The target was a bacterial protein of the DUF2203 family, or possibly one domain of it. Its binding site combined several helices with neighbouring strands and loops, and offered both hydrophobic and charged side chains.

Target sequence: MNPGATGEATLARQRFHKLFSAEEANQLLPRLQILIRELQVQANALRERIRELARADERLRGLDLPEVLERYPELAPLAARMSELAAEIESTGGLLKDIDLGLVDFPFEIGETGDGEVEIGFLCWQYGEPNIVAWHPLGDGFAGRRPLPGASKVYLN

The binder was a nanobody of 126 residues, which reached the site through its three variable loops, CDR1, CDR2 and CDR3.

Starting sequence: QVQLQESGGGLVQAGGSLRLSCAASGNTYNINAMGWYRQAPGKERELVASIISLGWTAYADSVKGRFTISRDNAKNTVYLQMNSLKPEDTAVYYCAAAEGFAKWLTFSEEKSYQYWGQGTQVTVSS

This is the structural model for those sequences.
Amino acid sequence: MNPGATGEATLARQRFHKLFSAEEANQLLPRLQILIRELQVQANALRERIRELARADERLRGLDLPEVLERYPELAPLAARMSELAAEIESTGGLLKDIDLGLVDFPFEIGETGDGEVEIGFLCWQYGEPNIVAWHPLGDGFAGRRPLPGASKVYLN
Amino acid sequence: QVQLQESGGGLVQAGGSLRLSCAASGNTYNINAMGWYRQAPGKERELVASIISLGWTAYADSVKGRFTISRDNAKNTVYLQMNSLKPEDTAVYYCAAAEGFAKWLTFSEEKSYQYWGQGTQVTVSS
């Protein structure tokens, strides 16, 4: 038995506010589709505005975002809106993993280990997928996701 | 919890290049900001470059145009490409990481970082 693997699952459980069933996570997806889409729109708008300003002001390259906002306070509403959207996504208990790819993970109980400890993994969803069809173990990411048994993508036909 | 392992340091002549890598392992599921700091003998530790999952970067003025930070989110790995190296770049380079998306606005601030590597020595000879 690898004590480190058991310890990692226990620590992950202590750090998560909520563990999900696939059904619970799927119920959030209509809301999350809207939030992720809007977050992507705001992030792209902010990037475009910064690119436009950087054509005239080379010093923007390499500045962190607070320094850019200090120099161009008209960008602050976009940054504030992004913070609000990210906070709303995270308030569901989902973990926002990648804005551009639209990746959200949901902590869930895989099962118990051989010594009775709870094993934690992540239900894995990407913006645009109609429902959750995959998961990955703790320590893996989107590239290592595995099919969720009994799940298939459900599209309108 | 999160362990950071730097690699790629060493000795190089002025004008040369090095590429640093930092791999995060352990409970990395909520790491959103990663960066590089450096400390030369007798000096305070300073930002070199940082990056968030959104793709925004920050650089110290002294390295702009010479250093490039990049990130592989799938591998939880951050890279620092250091070109046109100068003797004043000689330092121990530390990888740092921060949990939570809330750090996205303060990702250039040292106090935002919870996890630190052991450091890798970069020495630039004249």
């Amino acid at each position: 038995m690898n004590p480190g693997a058991t310890g990692e699952a226990t620590l992950a459980r202590q750090r998560f506010h909520k563990l999900f069933s696939a059904e619970e996570a799927n119920q959030l997806l209509p809301r999350l589709q809207i939030l992720i889409r809007e977050l992507q729109v705001q992030a792209n708008a902010l990037r475009e505005r910064i690119r436009e300003l950087a054509r005239a002001d080379e010093r923007l390259r390499g500045l962190d975002l607070p320094e850019v906002l200090e120099r161009y306070p008209e960008l602050a509403p976009l940054a504030a809106r992004m913070s609000e959207l990210a906070a709303e996504i995270e308030s569901t208990g989902g973990l926002l993993k990648d804005i551009d790819l639209g990746l959200v993970d949901f902590p869930f109980e895989i099962g118990e280990t051989g010594d009775g400890e709870v094993e934690i993994g992540f239900l894995c969803w990407q913006y645009g997928e109609p429902n959750i069809v995959a998961w990955h173990p703790l320590g893996d990411g989107f590239a290592g996701r595995r099919p969720l048994p009994g799940a298939s993508k459900v599209y309108l036909n | 919890q999160v362990q950071l392992q730097e690699s790629g340091g060493g000795l190089v002549q002025a004008g040369g290049s090095l590429r640093l890598s930092c791999a995060a392992s352990g409970n990395t599921y909520n790491i959103n900001a990663m960066g590089w700091y450096r400390q030369a003998p007798g000096k305070e530790r300073e930002l070199v470059a940082s990056i968030i999952s959104l793709g925004w970067t920050a650089y110290a003025d002294s390295v702009k145009g010479r250093f490039t930070i990049s990130r592989d989110n799938a591998k939880n790995t951050v890279y620092l490409q250091m070109n046109s190296l100068k003797p004043e770049d000689t330092a121990v380079y530390y990888c740092a990481a921060a949990e939570g998306f809330a750090k996205w606005l303060t990702f250039s601030e040292e106090k935002s970082y919870q996890y630190w590597g052991q450091g890798t020595q970069v020495t630039v000879s004249s």

Residues are numbered sequentially along each chain, not by an antibody scheme. All structures and binding effects came from computer models, and none was measured.

The first mutant changed tyrosine 59 to methionine in CDR2, where the tyrosine had no steady contact with the target. The short version: binding was likely unchanged in the prediction. The backbone of Met59 formed a hydrogen bond to the target's Asp64, and the binder's Tyr29 gained packing against the target's Leu95. Neither brought a clear benefit, and the starting design remained the best design so far.

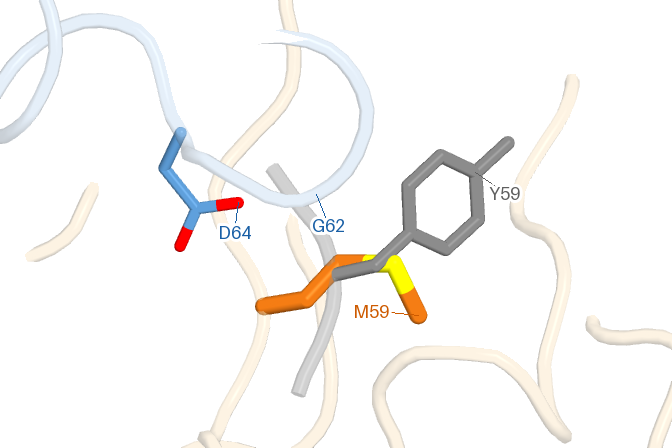
Tyrosine 59 to methionine near the target's Gly62 and Asp64, with the old side chain gray, the new one orange and target residues blue. These views use one predicted model apiece and draw its polar contacts as dashes; only those that persist from model to model count as bonds in the text.

In CDR1 came asparagine 27 to arginine. The asparagine only grazed the target's Glu8, Leu11, Arg15 and Leu138. Between this mutant and the best design so far, neither was predicted to be the better binder. Arg27 packed against the target's Glu8, forming a salt bridge with it and a hydrogen bond to its backbone. Exposed charge pairs compete with water, which may explain why they added so little. The replacement was not kept.

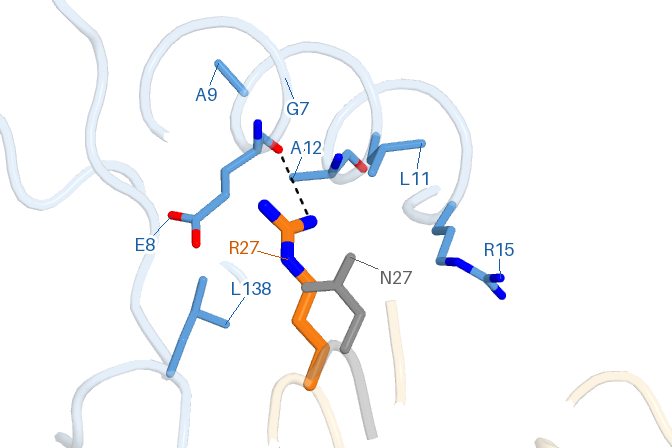
Asparagine 27 to arginine beside the target's Glu8, Leu11, Arg15 and Leu138.

Phenylalanine 101 to isoleucine altered a CDR3 residue that lay against the target's Ala86, Leu96 and Ile99. Carrying it, the binder was expected to attach less firmly. The mutant could not be placed reliably on the target. Isoleucine is hydrophobic too, but its shorter, branched shape probably could not cover the patch as the ring had.

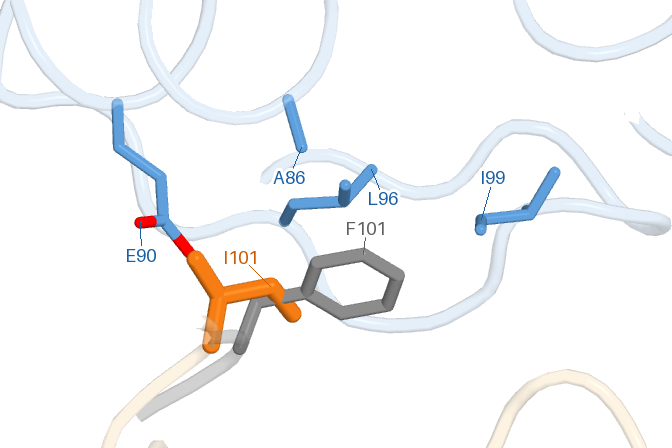
Phenylalanine 101 to isoleucine among the target's Ala86, Glu90, Leu96 and Ile99.

Also in CDR3, leucine 105 to glycine removed a side chain that rested on the target's Ala79. The modelled complex appeared less stable than that of the best design so far, and its arrangement was uncertain. Glycine offers no side chain for packing and loosens the backbone, so both the contact and the loop's shape may have suffered.

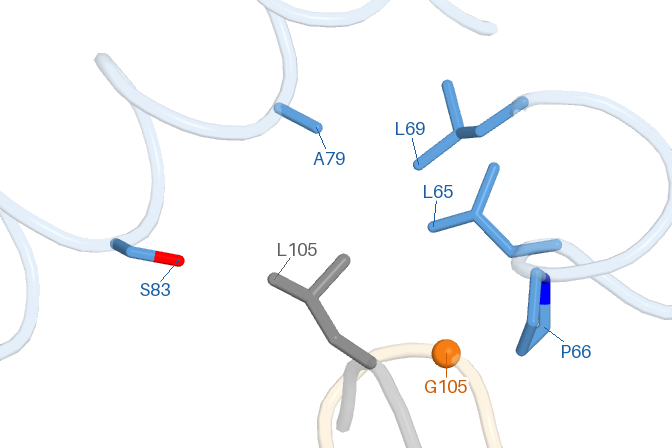
Leucine 105 to glycine near the target's Leu65, Pro66, Leu69, Ala79 and Ser83.

Phenylalanine 101 to asparagine put a polar amide in place of the ring that touched the target's Ala86, Leu96 and Ile99. Predicted binding went down, and no dependable binding geometry emerged. With both a smaller hydrophobic residue and a polar one faring worse, this patch seemed to favor a broad aromatic surface. Phe101 stayed.

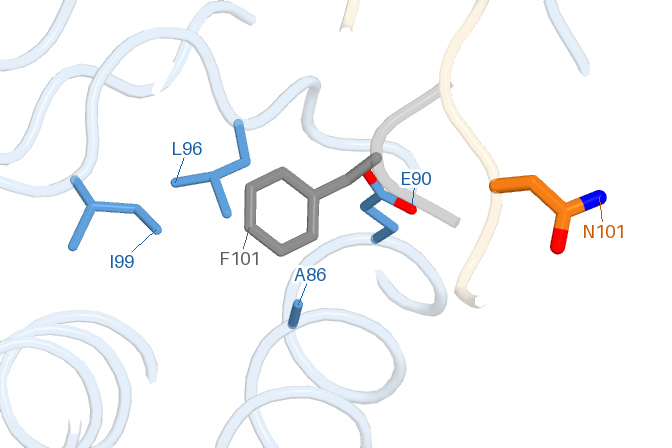
Phenylalanine 101 to asparagine among the target's Ala86, Glu90, Leu96 and Ile99.

Tyrosine 59 to serine returned to the CDR2 residue that lacked a steady partner. In short, the prediction was for better binding. Ser59 hydrogen-bonded to the target's Asp64 through both backbone and side chain, and the binder's Thr57 gained a hydrogen bond to the same aspartate. Methionine had supplied the backbone bond without benefit, so the small hydroxyl side chain, a good partner for a carboxylate, probably made the difference. This mutant became the best design so far.

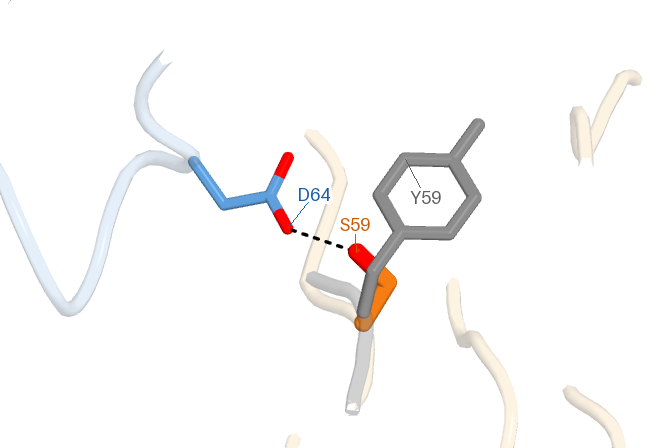
Tyrosine 59 to serine beside the target's Asp64.

On that background came alanine 102 to lysine in CDR3, where the alanine packed against the target's Ala87. Of the two designs, the better predicted binder was the best design so far. Lys102 only brushed the target's Ser83, Ala86 and Ala87. The binder's Phe101 and Leu105 picked up contacts, but in CDR2, Leu54 and Trp56 lost some packing and Thr57 lost a backbone hydrogen bond with the target's Leu65. A long side chain so near the helix may have shifted the whole binder.

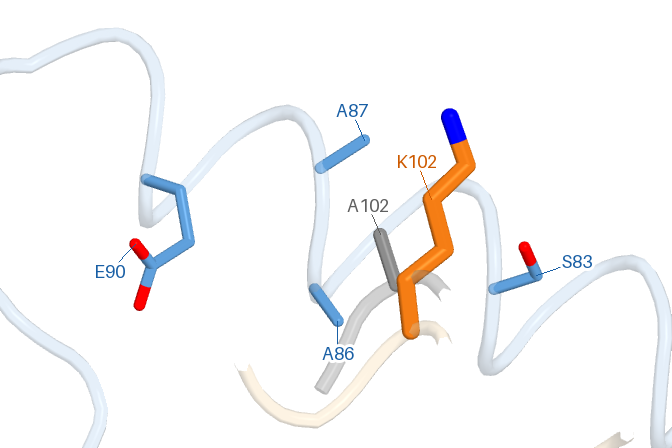
Alanine 102 to lysine facing the target's Ser83, Ala86, Ala87 and Glu90.

Alanine 58 to valine enlarged a CDR2 residue that sat against the target's Pro66. With valine, the binder was predicted to hold on less firmly, and its position on the target was unresolved. The branched side chain may have crowded the place where CDR2 ran close to the target's backbone. The alanine was retained.

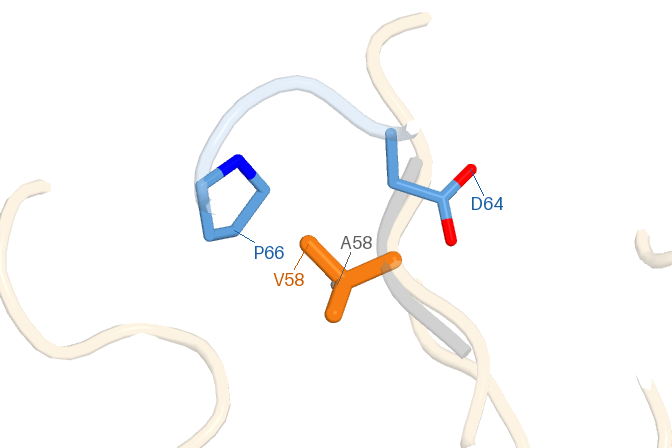
Alanine 58 to valine beside the target's Asp64 and Pro66.

Asparagine 30 to glutamate changed a CDR1 residue that lightly touched the target's Leu95, Leu96 and Lys97. The computed complex appeared far less stable than that of the best design so far. No trustworthy model of the interface resulted. A longer, charged side chain may have fitted poorly beside these leucines, though the slight original contacts did not explain so large a loss.

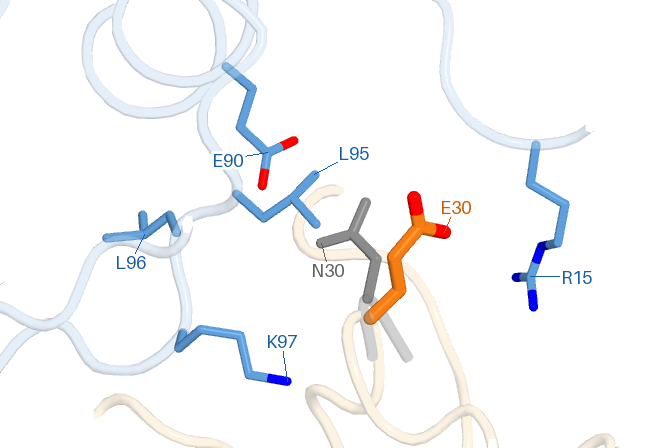
Asparagine 30 to glutamate near the target's Arg15, Glu90, Leu95, Leu96 and Lys97.

Tryptophan 56 to valine replaced the large CDR2 ring that packed against the target's Leu46, Arg47 and Leu65. Predicted binding fell steeply, and the mutant found no convincing placement. Valine probably could not span the two leucines and the arginine, which suggested that the tryptophan was an anchor. It stayed in place.

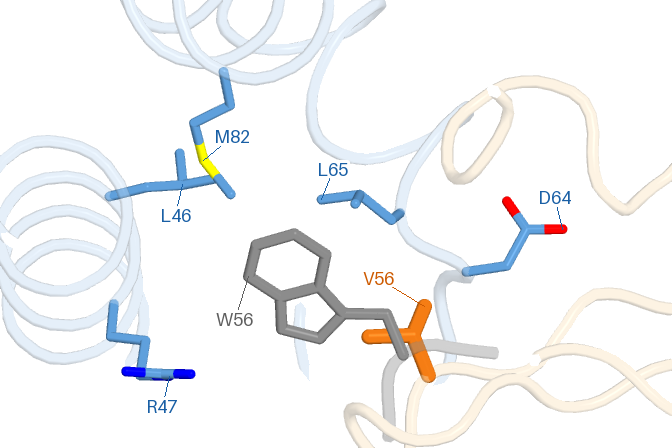
Tryptophan 56 to valine among the target's Leu46, Arg47, Asp64, Leu65 and Met82.

Next was asparagine 27 to glutamine. In the best design so far, the asparagine packed against the target's Arg15. The short version: likely better binding, as modelled. Gln27 kept that contact, while the binder's Ala102 gained a backbone hydrogen bond to the target's Ser83 and its Tyr115 lost a hydrogen bond to Arg15. This exchange did not clearly explain the gain. A slightly longer neutral amide may simply have sat better beside the target's arginine than either asparagine or another arginine. The replacement was carried forward alongside Ser59.

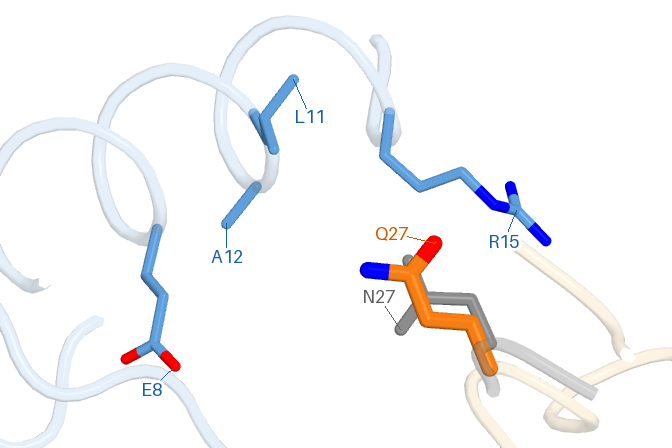
Asparagine 27 to glutamine near the target's Glu8, Leu11, Ala12 and Arg15.

Serine 108 to tyrosine added a ring in CDR3, where the serine scarcely reached the target's Pro66. Neither the mutant nor the best design so far stood out as the better predicted binder. Tyr108 packed on the proline, but the binder's Phe107 lost its own contact with it. One ring apparently just took over from another, and the serine was kept.

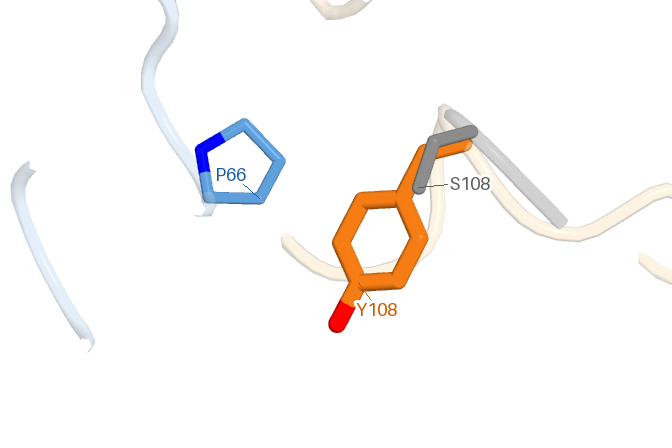
Serine 108 to tyrosine beside the target's Pro66.

The following mutant carried alanine 102 to glutamate. By then the alanine packed on the target's Ala87, and its backbone hydrogen-bonded to the target's Ser83 and Glu90. The binder was expected to attach less firmly with this replacement. Glu102 lay close to the like-charged Glu90, and the binder's Trp104 lost packing on Ser83, although its Gln27 gained a hydrogen bond to the target's Arg15. Repulsion may have contributed, but lysine had also fared worse, so size was the likelier common cause.

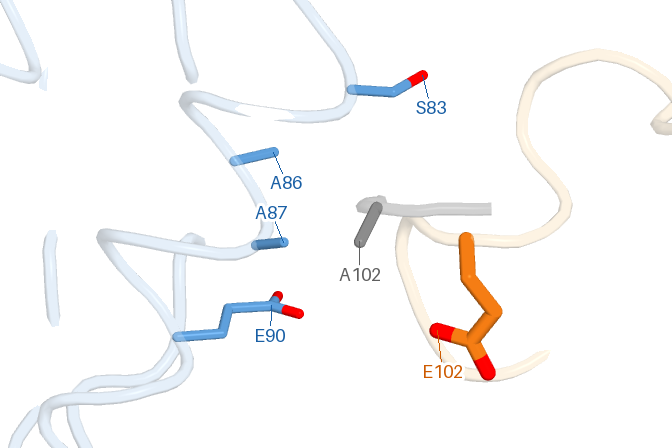
Alanine 102 to glutamate facing the target's Ser83, Ala86, Ala87 and Glu90.

Asparagine 30 to aspartate added a charge with little change of shape, at a residue now resting on the target's Leu95. The modelled complex appeared about as stable as that of the best design so far, even though Asp30 sat near the target's Glu90. Negative charge alone therefore seemed not to explain the earlier glutamate result, and length probably mattered more. Asn30 was retained.

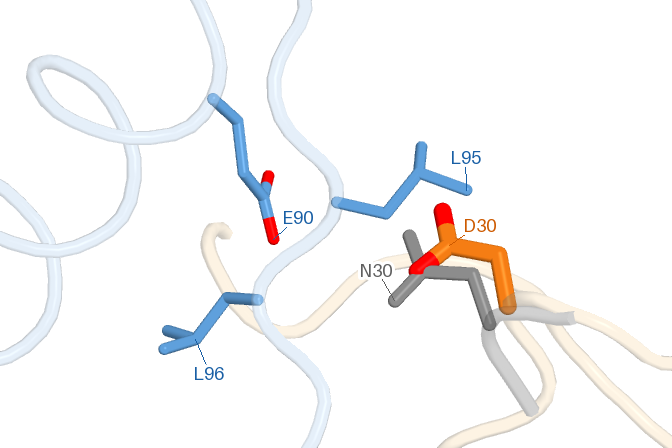
Asparagine 30 to aspartate near the target's Glu90, Leu95 and Leu96.

Glutamate 99 to tryptophan changed the CDR3 residue that formed a salt bridge with the target's Arg15. Computed binding dropped sharply. Trp99 packed against the arginine and the binder's Tyr115 regained its hydrogen bond there, but the salt bridge was gone, as was the bond from the binder's Ala102 to the target's Ser83. A bulky neutral ring evidently made a poor substitute for this charge pair, and Glu99 stayed.

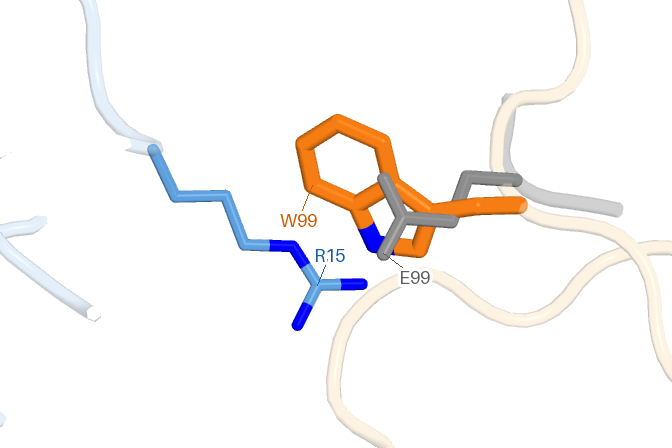
Glutamate 99 to tryptophan beside the target's Arg15.

Tyrosine 29 to asparagine altered a CDR1 residue that packed against the target's Phe16, Phe122 and Leu138 and made a backbone hydrogen bond to its Lys97. Put briefly, far better binding was predicted. Asn29 packed on the target's Leu95 and Phe122 and hydrogen-bonded to its Asp105. The binder's Gln27 now contacted Phe16 and Leu138, and its Tyr115 bonded to the target's Arg15 again. The smaller residue probably let CDR1 settle, adding a polar bond while glutamine covered surface the ring had left. This mutant became the best design so far.

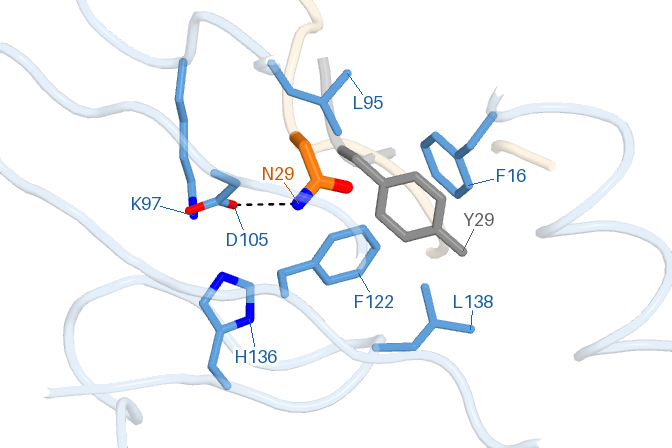
Tyrosine 29 to asparagine among the target's Phe16, Leu95, Lys97, Asp105, Phe122 and Leu138.

Alanine 102 to asparagine was made on that design, where the alanine touched the target's Ala86 and Ala87 and bonded through its backbone to Ser83 and Glu90. The best design so far was by a wide margin the better predicted binder of the two. The mutant's placement was unreliable. Positive, negative and neutral replacements had all fared worse here, suggesting little room for anything larger than a methyl group.

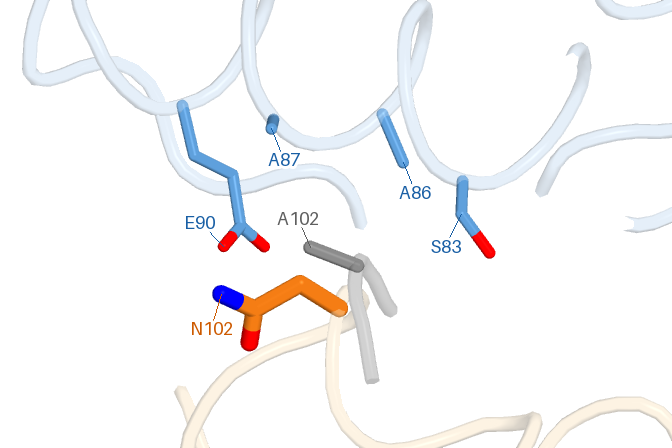
Alanine 102 to asparagine facing the target's Ser83, Ala86, Ala87 and Glu90.

The best design overall combined three replacements: tyrosine 59 to serine, asparagine 27 to glutamine and tyrosine 29 to asparagine. It was predicted to bind far better than the starting design, with a confidently modelled interface.

Final sequence: QVQLQESGGGLVQAGGSLRLSCAASGQTNNINAMGWYRQAPGKERELVASIISLGWTASADSVKGRFTISRDNAKNTVYLQMNSLKPEDTAVYYCAAAEGFAKWLTFSEEKSYQYWGQGTQVTVSS

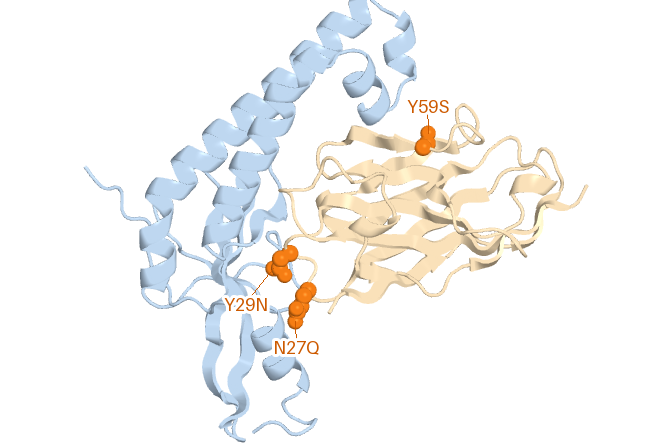
The whole final complex, with the target pale blue, the binder pale orange and the side chains that differ from the start as orange spheres.

The predictions favored a binder with large hydrophobic anchors: Trp56 against the target's Leu46, Arg47, Ile50 and Leu65, Phe101 against its Leu96 and Ile99, and Leu105 against its Ala79. The binder's Trp104 also packed extensively, on the target's Leu65, Ala79, Met82 and Ser83, but was never varied. Where the chains ran close, at binder positions 58 and 102, alanine was preferred.

Around those anchors, the models favored well-matched polar partners: Glu99 and Gln27 for the target's Arg15, Ser59 for its Asp64, and Asn29 for its Asp105. They argued against shrinking the anchors, enlarging the two alanines, giving up the salt bridge at position 99 or placing glutamate at position 30. Extra contacts at the rim, such as those from arginine at position 27 or tyrosine at 108, brought no clear predicted gain.